# Side-chain swaps in a minibinder against a GCN5 family acetyltransferase

The target was a GCN5 family acetyltransferase from Pseudomonadota.

Target sequence: MSSNAPPSIQIRPPATPDEWDAAREIFREYGQSIRAALDSAAFDDEVAGLPGEYDEPRGGLVLAWIDGSLAGCCALRPLDAADYPNASEMKRLYVRRVFRGFGLGRQLTEAALDVARQCGYACVLLDTLDAMDAARALYADLGFEEIPPYYDSPLAGAHYLKADI

Starting binder: SALEAQARIVRLALERARKNPEKSEEYIRWLESILEAAENGGDVEEAIAGYPNSREVVRDLAAILEEYRRQSQ

Predicted starting complex, target first:
């Protein structure tokens, strides 16, 4: 049986072609998880073109690995928003089901905030259809506050959040 | 595997809770049931959510991840 050895846990950008294949794989899983709210053609183009807008030095994409198993992802890109100068946007936060309930979503969000700080942004914005109390409590605990929609054609039921960093 | 990693995280949290005198017997039994779900391929997230004070479990599990993330570089 398994020993009591601690698991290996890493949250870091893809570094190899195989790791970029993993990023595309988990982005596709993310896309399936929100299929009803997603423009499939635009999203397929985003996946095919990764890193795309998440590329250094103005963005970042991180993968979470637990014992060498891909567990989750999150990405950060610049955001041109008239009301929020020097802003960035967090996108594609996803945790594989088997790794949910362990706080990995918080750690991925913290990693994205760190990318934003390292890039020199003033704030991080996000939109979410996730209305679950746990997700809202997490974002509030990390300094996010609800704001009006920041683009012209907002999705019904979506929430828009901002953290000053 | 992913399932083995999941079970290890819960097992480590349970071992720490058993050594912590501030953790109640009810909390220990709750973690034991979560571990059982993990070992049998059950839904660990659902098992966690089934306890009224699930935030304590999530904090303990997250502490495991944070500690080992730091150790893993």
């Amino acid at each position: 049986m398994s020993s009591n050895a601690p698991p290996s846990i890493q949250i870091r950008p893809p570094a190899t072609p195989d790791e970029w294949d993993a990023a595309r794989e988990i982005f596709r899983e993310y896309g399936q998880s929100i299929r009803a709210a997603l423009d499939s053609a635009a999203f397929d183009d985003e996946v095919a073109g990764l890193p795309g807008e998440y590329d250094e030095p103005r963005g970042g994409l991180v993968l979470a690995w637990i014992d060498g198993s891909l567990a989750g992802c999150c990405a950060l890109r610049p955001l041109d928003a008239a009301d929020y100068p020097n802003a960035s946007e967090m996108k594609r936060l996803y945790v594989r089901r088997v790794f949910r309930g362990f706080g990995l979503g918080r750690q991925l969000t913290e990693a994205a905030l760190d990318v934003a700080r390292q890039c020199g942004y003033a704030c991080v914005l996000l939109d979410t259809l996730d209305a679950m109390d746990a997700a809202r409590a997490l974002y509030a605990d990390l300094g996010f506050e609800e704001i009006p929609p920041y683009y012209d054609s907002p999705l019904a039921g979506a929430h828009y959040l901002k953290a000053d960093i | 595997s992913a399932l083995e990693a999941q079970a290890r995280i819960v097992r480590l949290a349970l071992e720490r809770a058993r050594k912590n005198p501030e953790k109640s017997e009810e909390y220990i039994r709750w973690l034991e049931s979560i571990l059982e779900a993990a070992e049998n391929g059950g839904d660990v997230e659902e098992a966690i959510a089934g306890y009224p004070n699930s935030r304590e479990v999530v904090r303990d599990l997250a502490a495991i991840l944070e500690e080992y993330r730091r150790q893993s570089q």

All structures and shifts in binding described here were computed, not measured.

## Q6F

With Q6F, the binder was predicted to grip the target far worse than the starting design, which remained the baseline. Gln6, in binder helix 1, had hydrogen-bonded to the backbone of target Val98 and rested against Val98 and Phe102. Phenylalanine cannot make that bond, which may be why the variant had no reliable bound position.

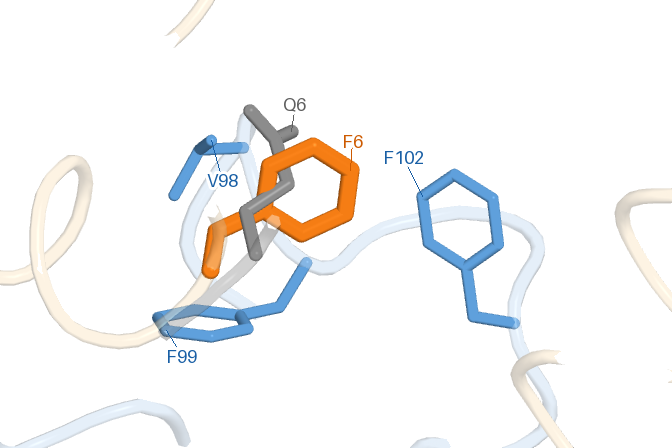
Q6F beside target Val98, Phe99 and Phe102, with the old side chain gray, the new one orange and target residues blue. Each close-up shows one of several predicted models, with close polar atoms joined by dashes; the discussion ignores those that don't recur across predictions.

## E25P

When E25P was introduced, predicted binding was essentially unchanged, and the swap was not kept. Neither glutamate nor proline at this helix 2 position made lasting contact with the target. Elsewhere, binder Leu65 picked up target Gln107, and binder Glu66 was no longer near target Glu110, to no evident benefit.

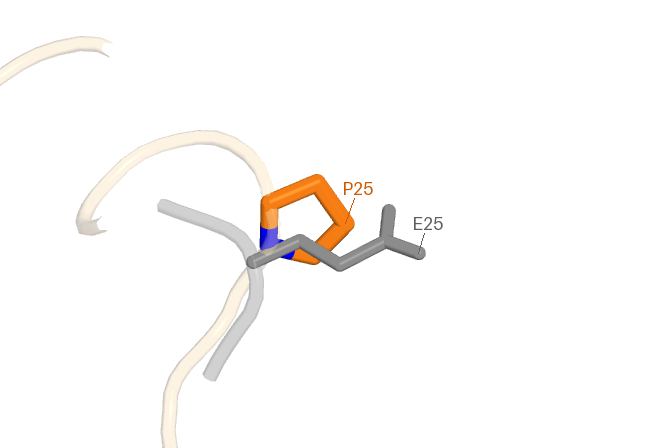
E25P, with no target residue near enough to draw.

## E45D

E45D seemed to diminish predicted affinity sharply. Glu45, in binder helix 3, had leaned on target Arg100, and the aspartate variant could not be placed with confidence. Aspartate keeps the charge but is one methylene shorter and less suited to helices, so reach or helix stability may have mattered.

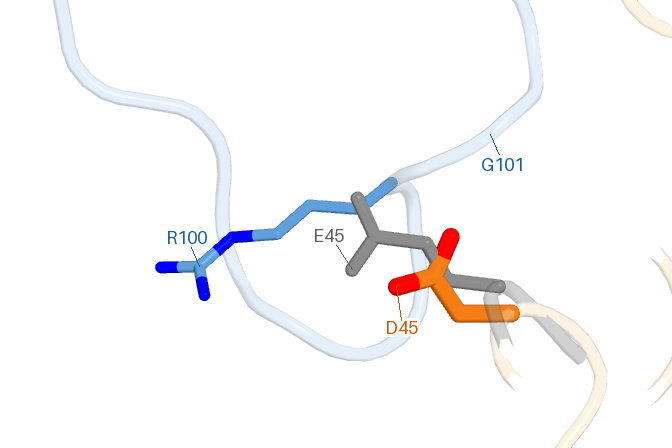
E45D near target Arg100 and Gly101.

## L12A

Following L12A, the modelled complex was about equally stable, so the baseline stood. Trimming this helix 1 leucine removed its contact with target Pro7. Binder Ala5 also lost target Asp67 and Phe99, while binder Ala2 and Leu65 gained target Val98 and Gln107, respectively. The leucine's contact appeared dispensable, or at least easily offset.

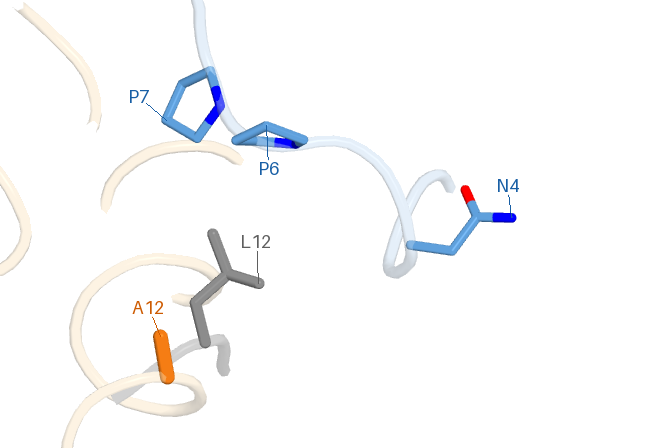
L12A near target Asn4, Pro6 and Pro7.

## L61K

As for L61K, the variant was predicted to bind far more loosely. Leu61, in binder helix 4, had met target Phe102, as had binder Gln6, Ile9, Val10, Val44 and Leu65. With lysine, no convincing complex emerged, plausibly because burying a charge in this largely hydrophobic cluster was costly.

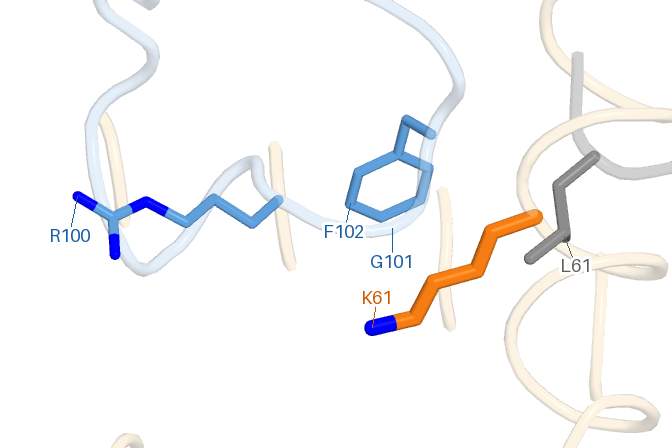
L61K beside target Arg100, Gly101 and Phe102.

## A2F

A2F sent predicted binding steeply downward. Ala2, at the start of binder helix 1, had sat against target Phe99, and the variant had no dependable binding mode. Aromatic rings can stack well, but there was probably too little room where a methyl group had fitted.

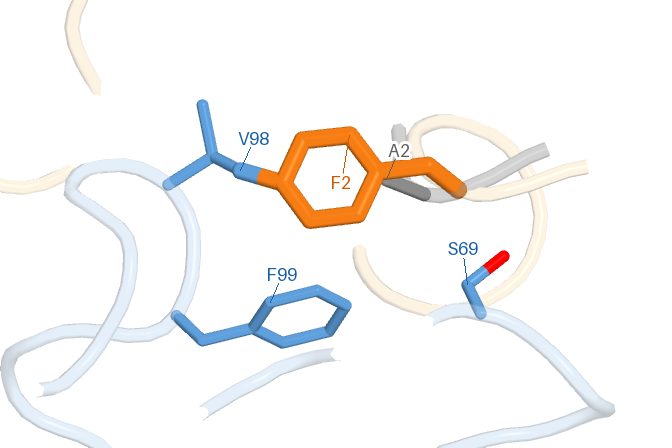
A2F near target Ser69, Val98 and Phe99.

## R8S

With R8S, the binder was expected to grip the target worse. Arg8, in binder helix 1, had formed a salt bridge with target Asp67 and a hydrogen bond to the backbone of target Ala5. Serine is short and neutral, so it likely could not replace those links, and the variant's placement was uncertain.

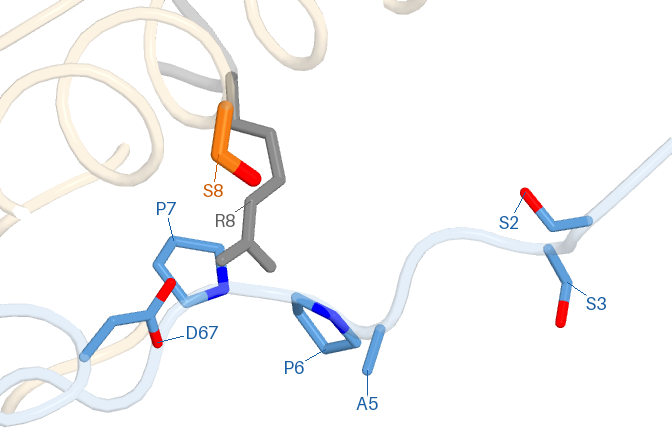
R8S among target Ser2, Ser3, Ala5, Pro6, Pro7 and Asp67.

## R11M

Putting R11M into the baseline left computed binding about where it was, and the swap was dropped. Arg11, in binder helix 1, had only grazed target Ser2, and methionine made no persistent contact. This arginine apparently had little to lose.

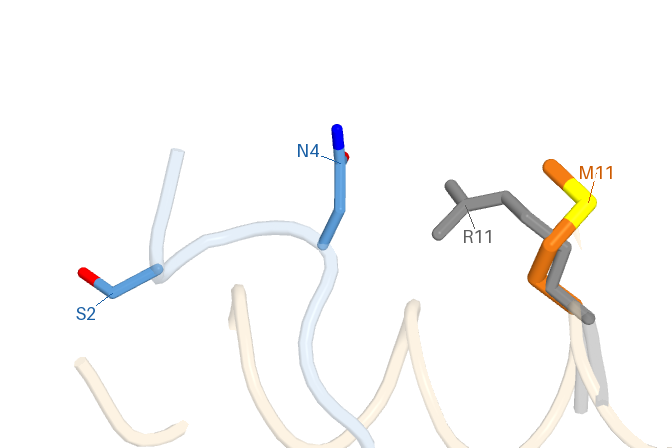
R11M near target Ser2 and Asn4.

## E66A

E66A seemed to leave predicted affinity intact and was not carried forward. Glu66, in binder helix 4, had lain near the similarly negative target Glu110. Alanine removed that pairing and just brushed target Gln107, which binder Leu65 now contacted too. Any repulsion had probably been mild, as it often is between exposed charges.

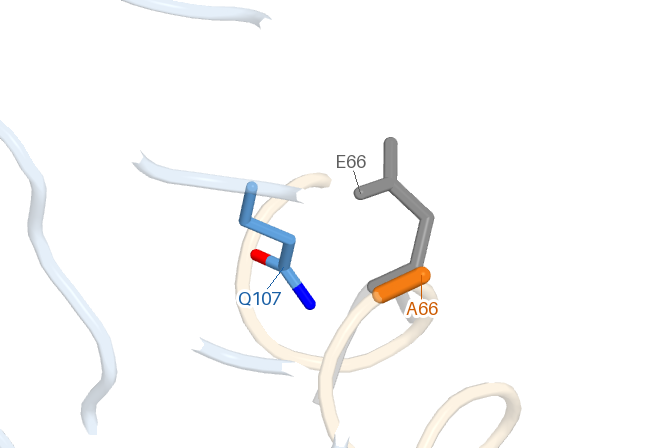
E66A near target Gln107.

## Q6N

Following Q6N, the complex was predicted to be less stable, and its geometry was uncertain. Asparagine keeps glutamine's amide on a shorter arm. It may have been unable to reach the backbone of target Val98 while also covering Phe102.

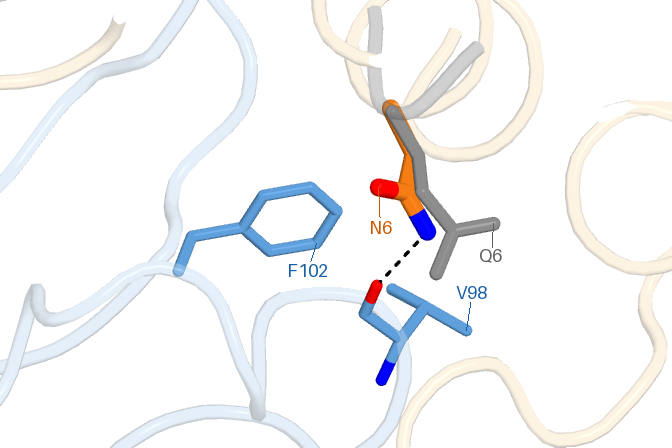
Q6N beside target Val98 and Phe102.

## Q6R

As for Q6R, the variant was predicted to bind more tightly, and it became the baseline. Binder Arg6 kept the hydrogen bond to the backbone of target Val98 and the packing against Val98 and Phe102, and it added target Phe99. Binder Ala2 also gained target Val98.

Arginine carries hydrogen-bond donors on a long chain that can lie along aromatic rings. The position seemed to need both reach and a donor: phenylalanine lacked the donor and asparagine the reach.

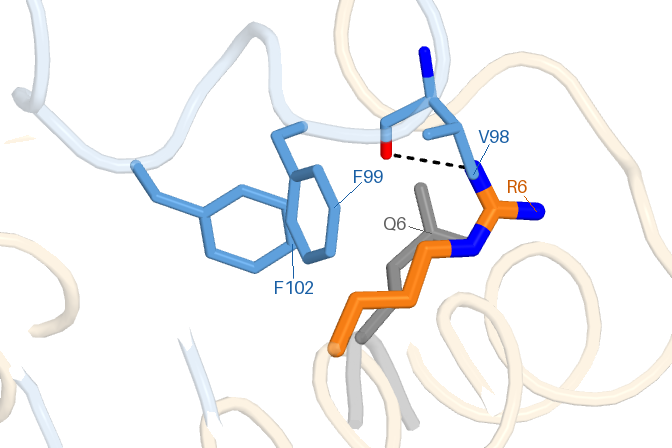
Q6R beside target Val98, Phe99 and Phe102.

## L12H

L12H moved predicted binding upward and joined Q6R in the baseline. The contacts did not explain this. Histidine gave up leucine's contact with target Pro7 without finding a regular partner, binder Ala5 lost target Asp67 and Phe99, and binder Ile9 lost target Ile66. Since alanine here had been neutral in the starting design, simply removing leucine was probably not the whole story.

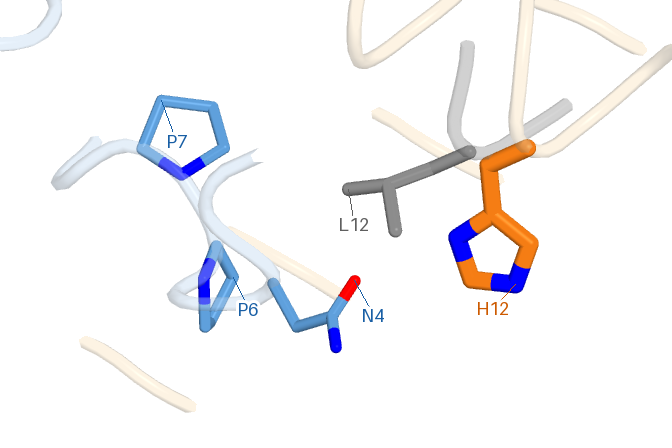
L12H near target Asn4, Pro6 and Pro7.

## E45D alongside Q6R and L12H

With E45D, this baseline was predicted to hold the target far worse. This time a complex could be modelled, and binder Asp45 touched target Arg100 as glutamate had. The contacts therefore left the loss unexplained, but the same large penalty had now appeared in both backgrounds.

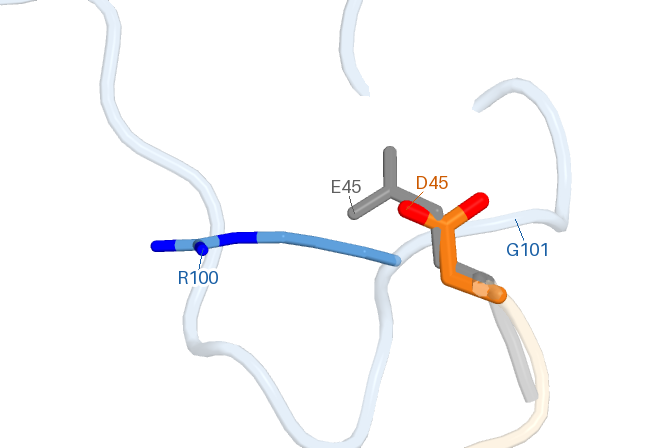
E45D beside target Arg100 and Gly101.

## L61M

When L61M was introduced, predicted binding was greatly weakened. Binder Met61 still met target Phe102. Binder Leu65 lost target Gln107, while binder Ala5 regained target Asp67 and binder Arg8 added a hydrogen bond to the backbone of target Pro6. Together with L61K, this suggested that the site favored leucine's branched shape over longer, flexible chains, even a hydrophobic one.

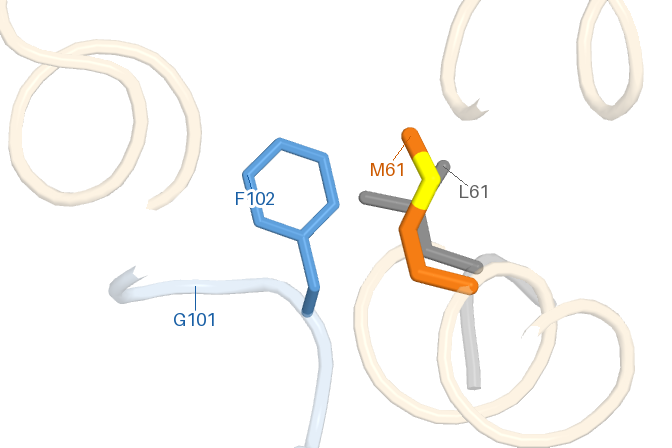
L61M beside target Gly101 and Phe102.

## R55L

R55L appeared to lower computed affinity. Arg55, in binder helix 4, had made only glancing contact with target Asp133 and Ala137, and leucine kept neither. A new hydrogen bond from binder Arg69 to target Gln107 did not make up the difference. Longer-range attraction to the target aspartate may have been lost, though such faint contacts were thin evidence.

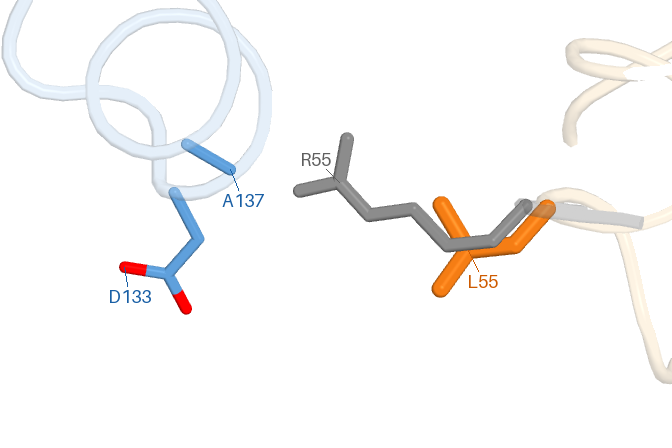
R55L near target Asp133 and Ala137.

## R8Y

Following R8Y, the complex was expected to be far less stable, and no trustworthy arrangement was found. In the baseline, binder Arg8 lay against target Ala5 and Pro7, bonded to the Ala5 backbone and paired with target Asp67. Both small serine and bulky tyrosine fell short, pointing to a need for positive charge on a long arm.

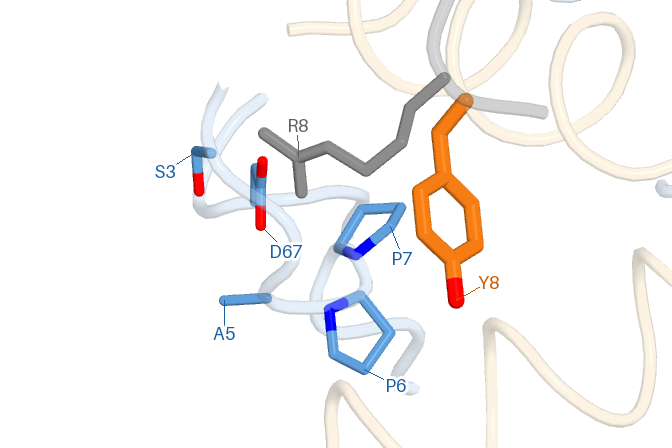
R8Y laid onto the earlier design's pose, near target Ser3, Ala5, Pro6, Pro7 and Asp67.

## S72G

As for S72G, the variant was predicted to bind far more loosely. Ser72, in binder helix 4, had nestled against target Ile9 and hydrogen-bonded to its backbone. Glycine did neither, and may also have frayed the helix end. New contacts from binder Ala5 to target Ile66, Asp67 and Phe99 did not compensate.

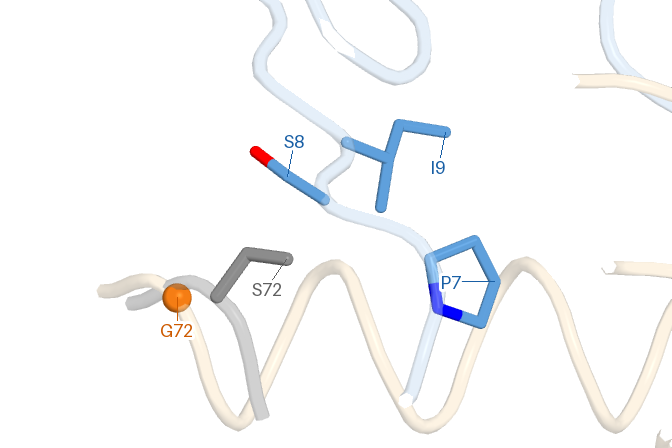
S72G near target Pro7, Ser8 and Ile9.

## What this target wanted from a binder

The best design carried Q6R and L12H and was predicted to bind far better than the start, with a confidently modelled interface.

Final binder: SALEARARIVRHALERARKNPEKSEEYIRWLESILEAAENGGDVEEAIAGYPNSREVVRDLAAILEEYRRQSQ

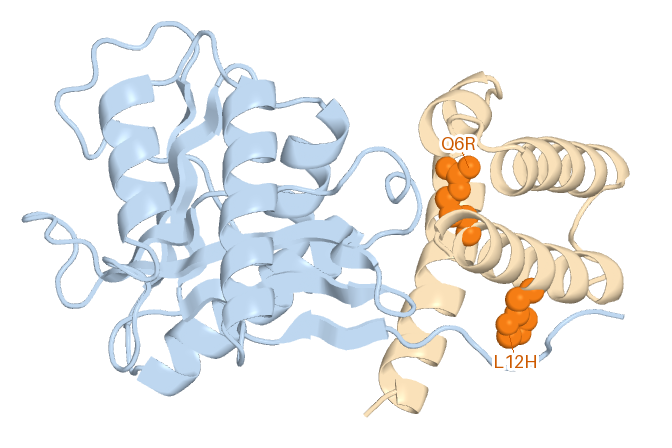
The whole final complex, with the target pale blue, the binder pale orange and the Q6R and L12H side chains as orange spheres.

The predictions favored a hydrophobic cradle for target Phe102, built from binder Ile9, Val10, Val44, Leu61 and Leu65. Of these, only position 61 was varied, and leucine clearly beat lysine and methionine.

Around that cradle, they favored polar side chains able to reach the target's backbone: binder Arg6 to target Val98, binder Ser72 to target Ile9, and binder Arg8 to target Ala5, with its salt bridge to target Asp67. On the binder they also preferred small alanine at 2, glutamate over aspartate at 45, arginine at 55 and, for unclear reasons, histidine at 12. The salt bridge from binder Asp43 to target Arg97 persisted but went untested, as did packing by binder Ile48, Tyr68 and Arg69.

The swaps tried at binder positions 11, 25 and 66 made little predicted difference. The changes to avoid were aromatic rings at 2, 6 or 8, shorter side chains at 6, 8, 45 or 72, and longer, flexible ones at 61, even when the swap looked conservative.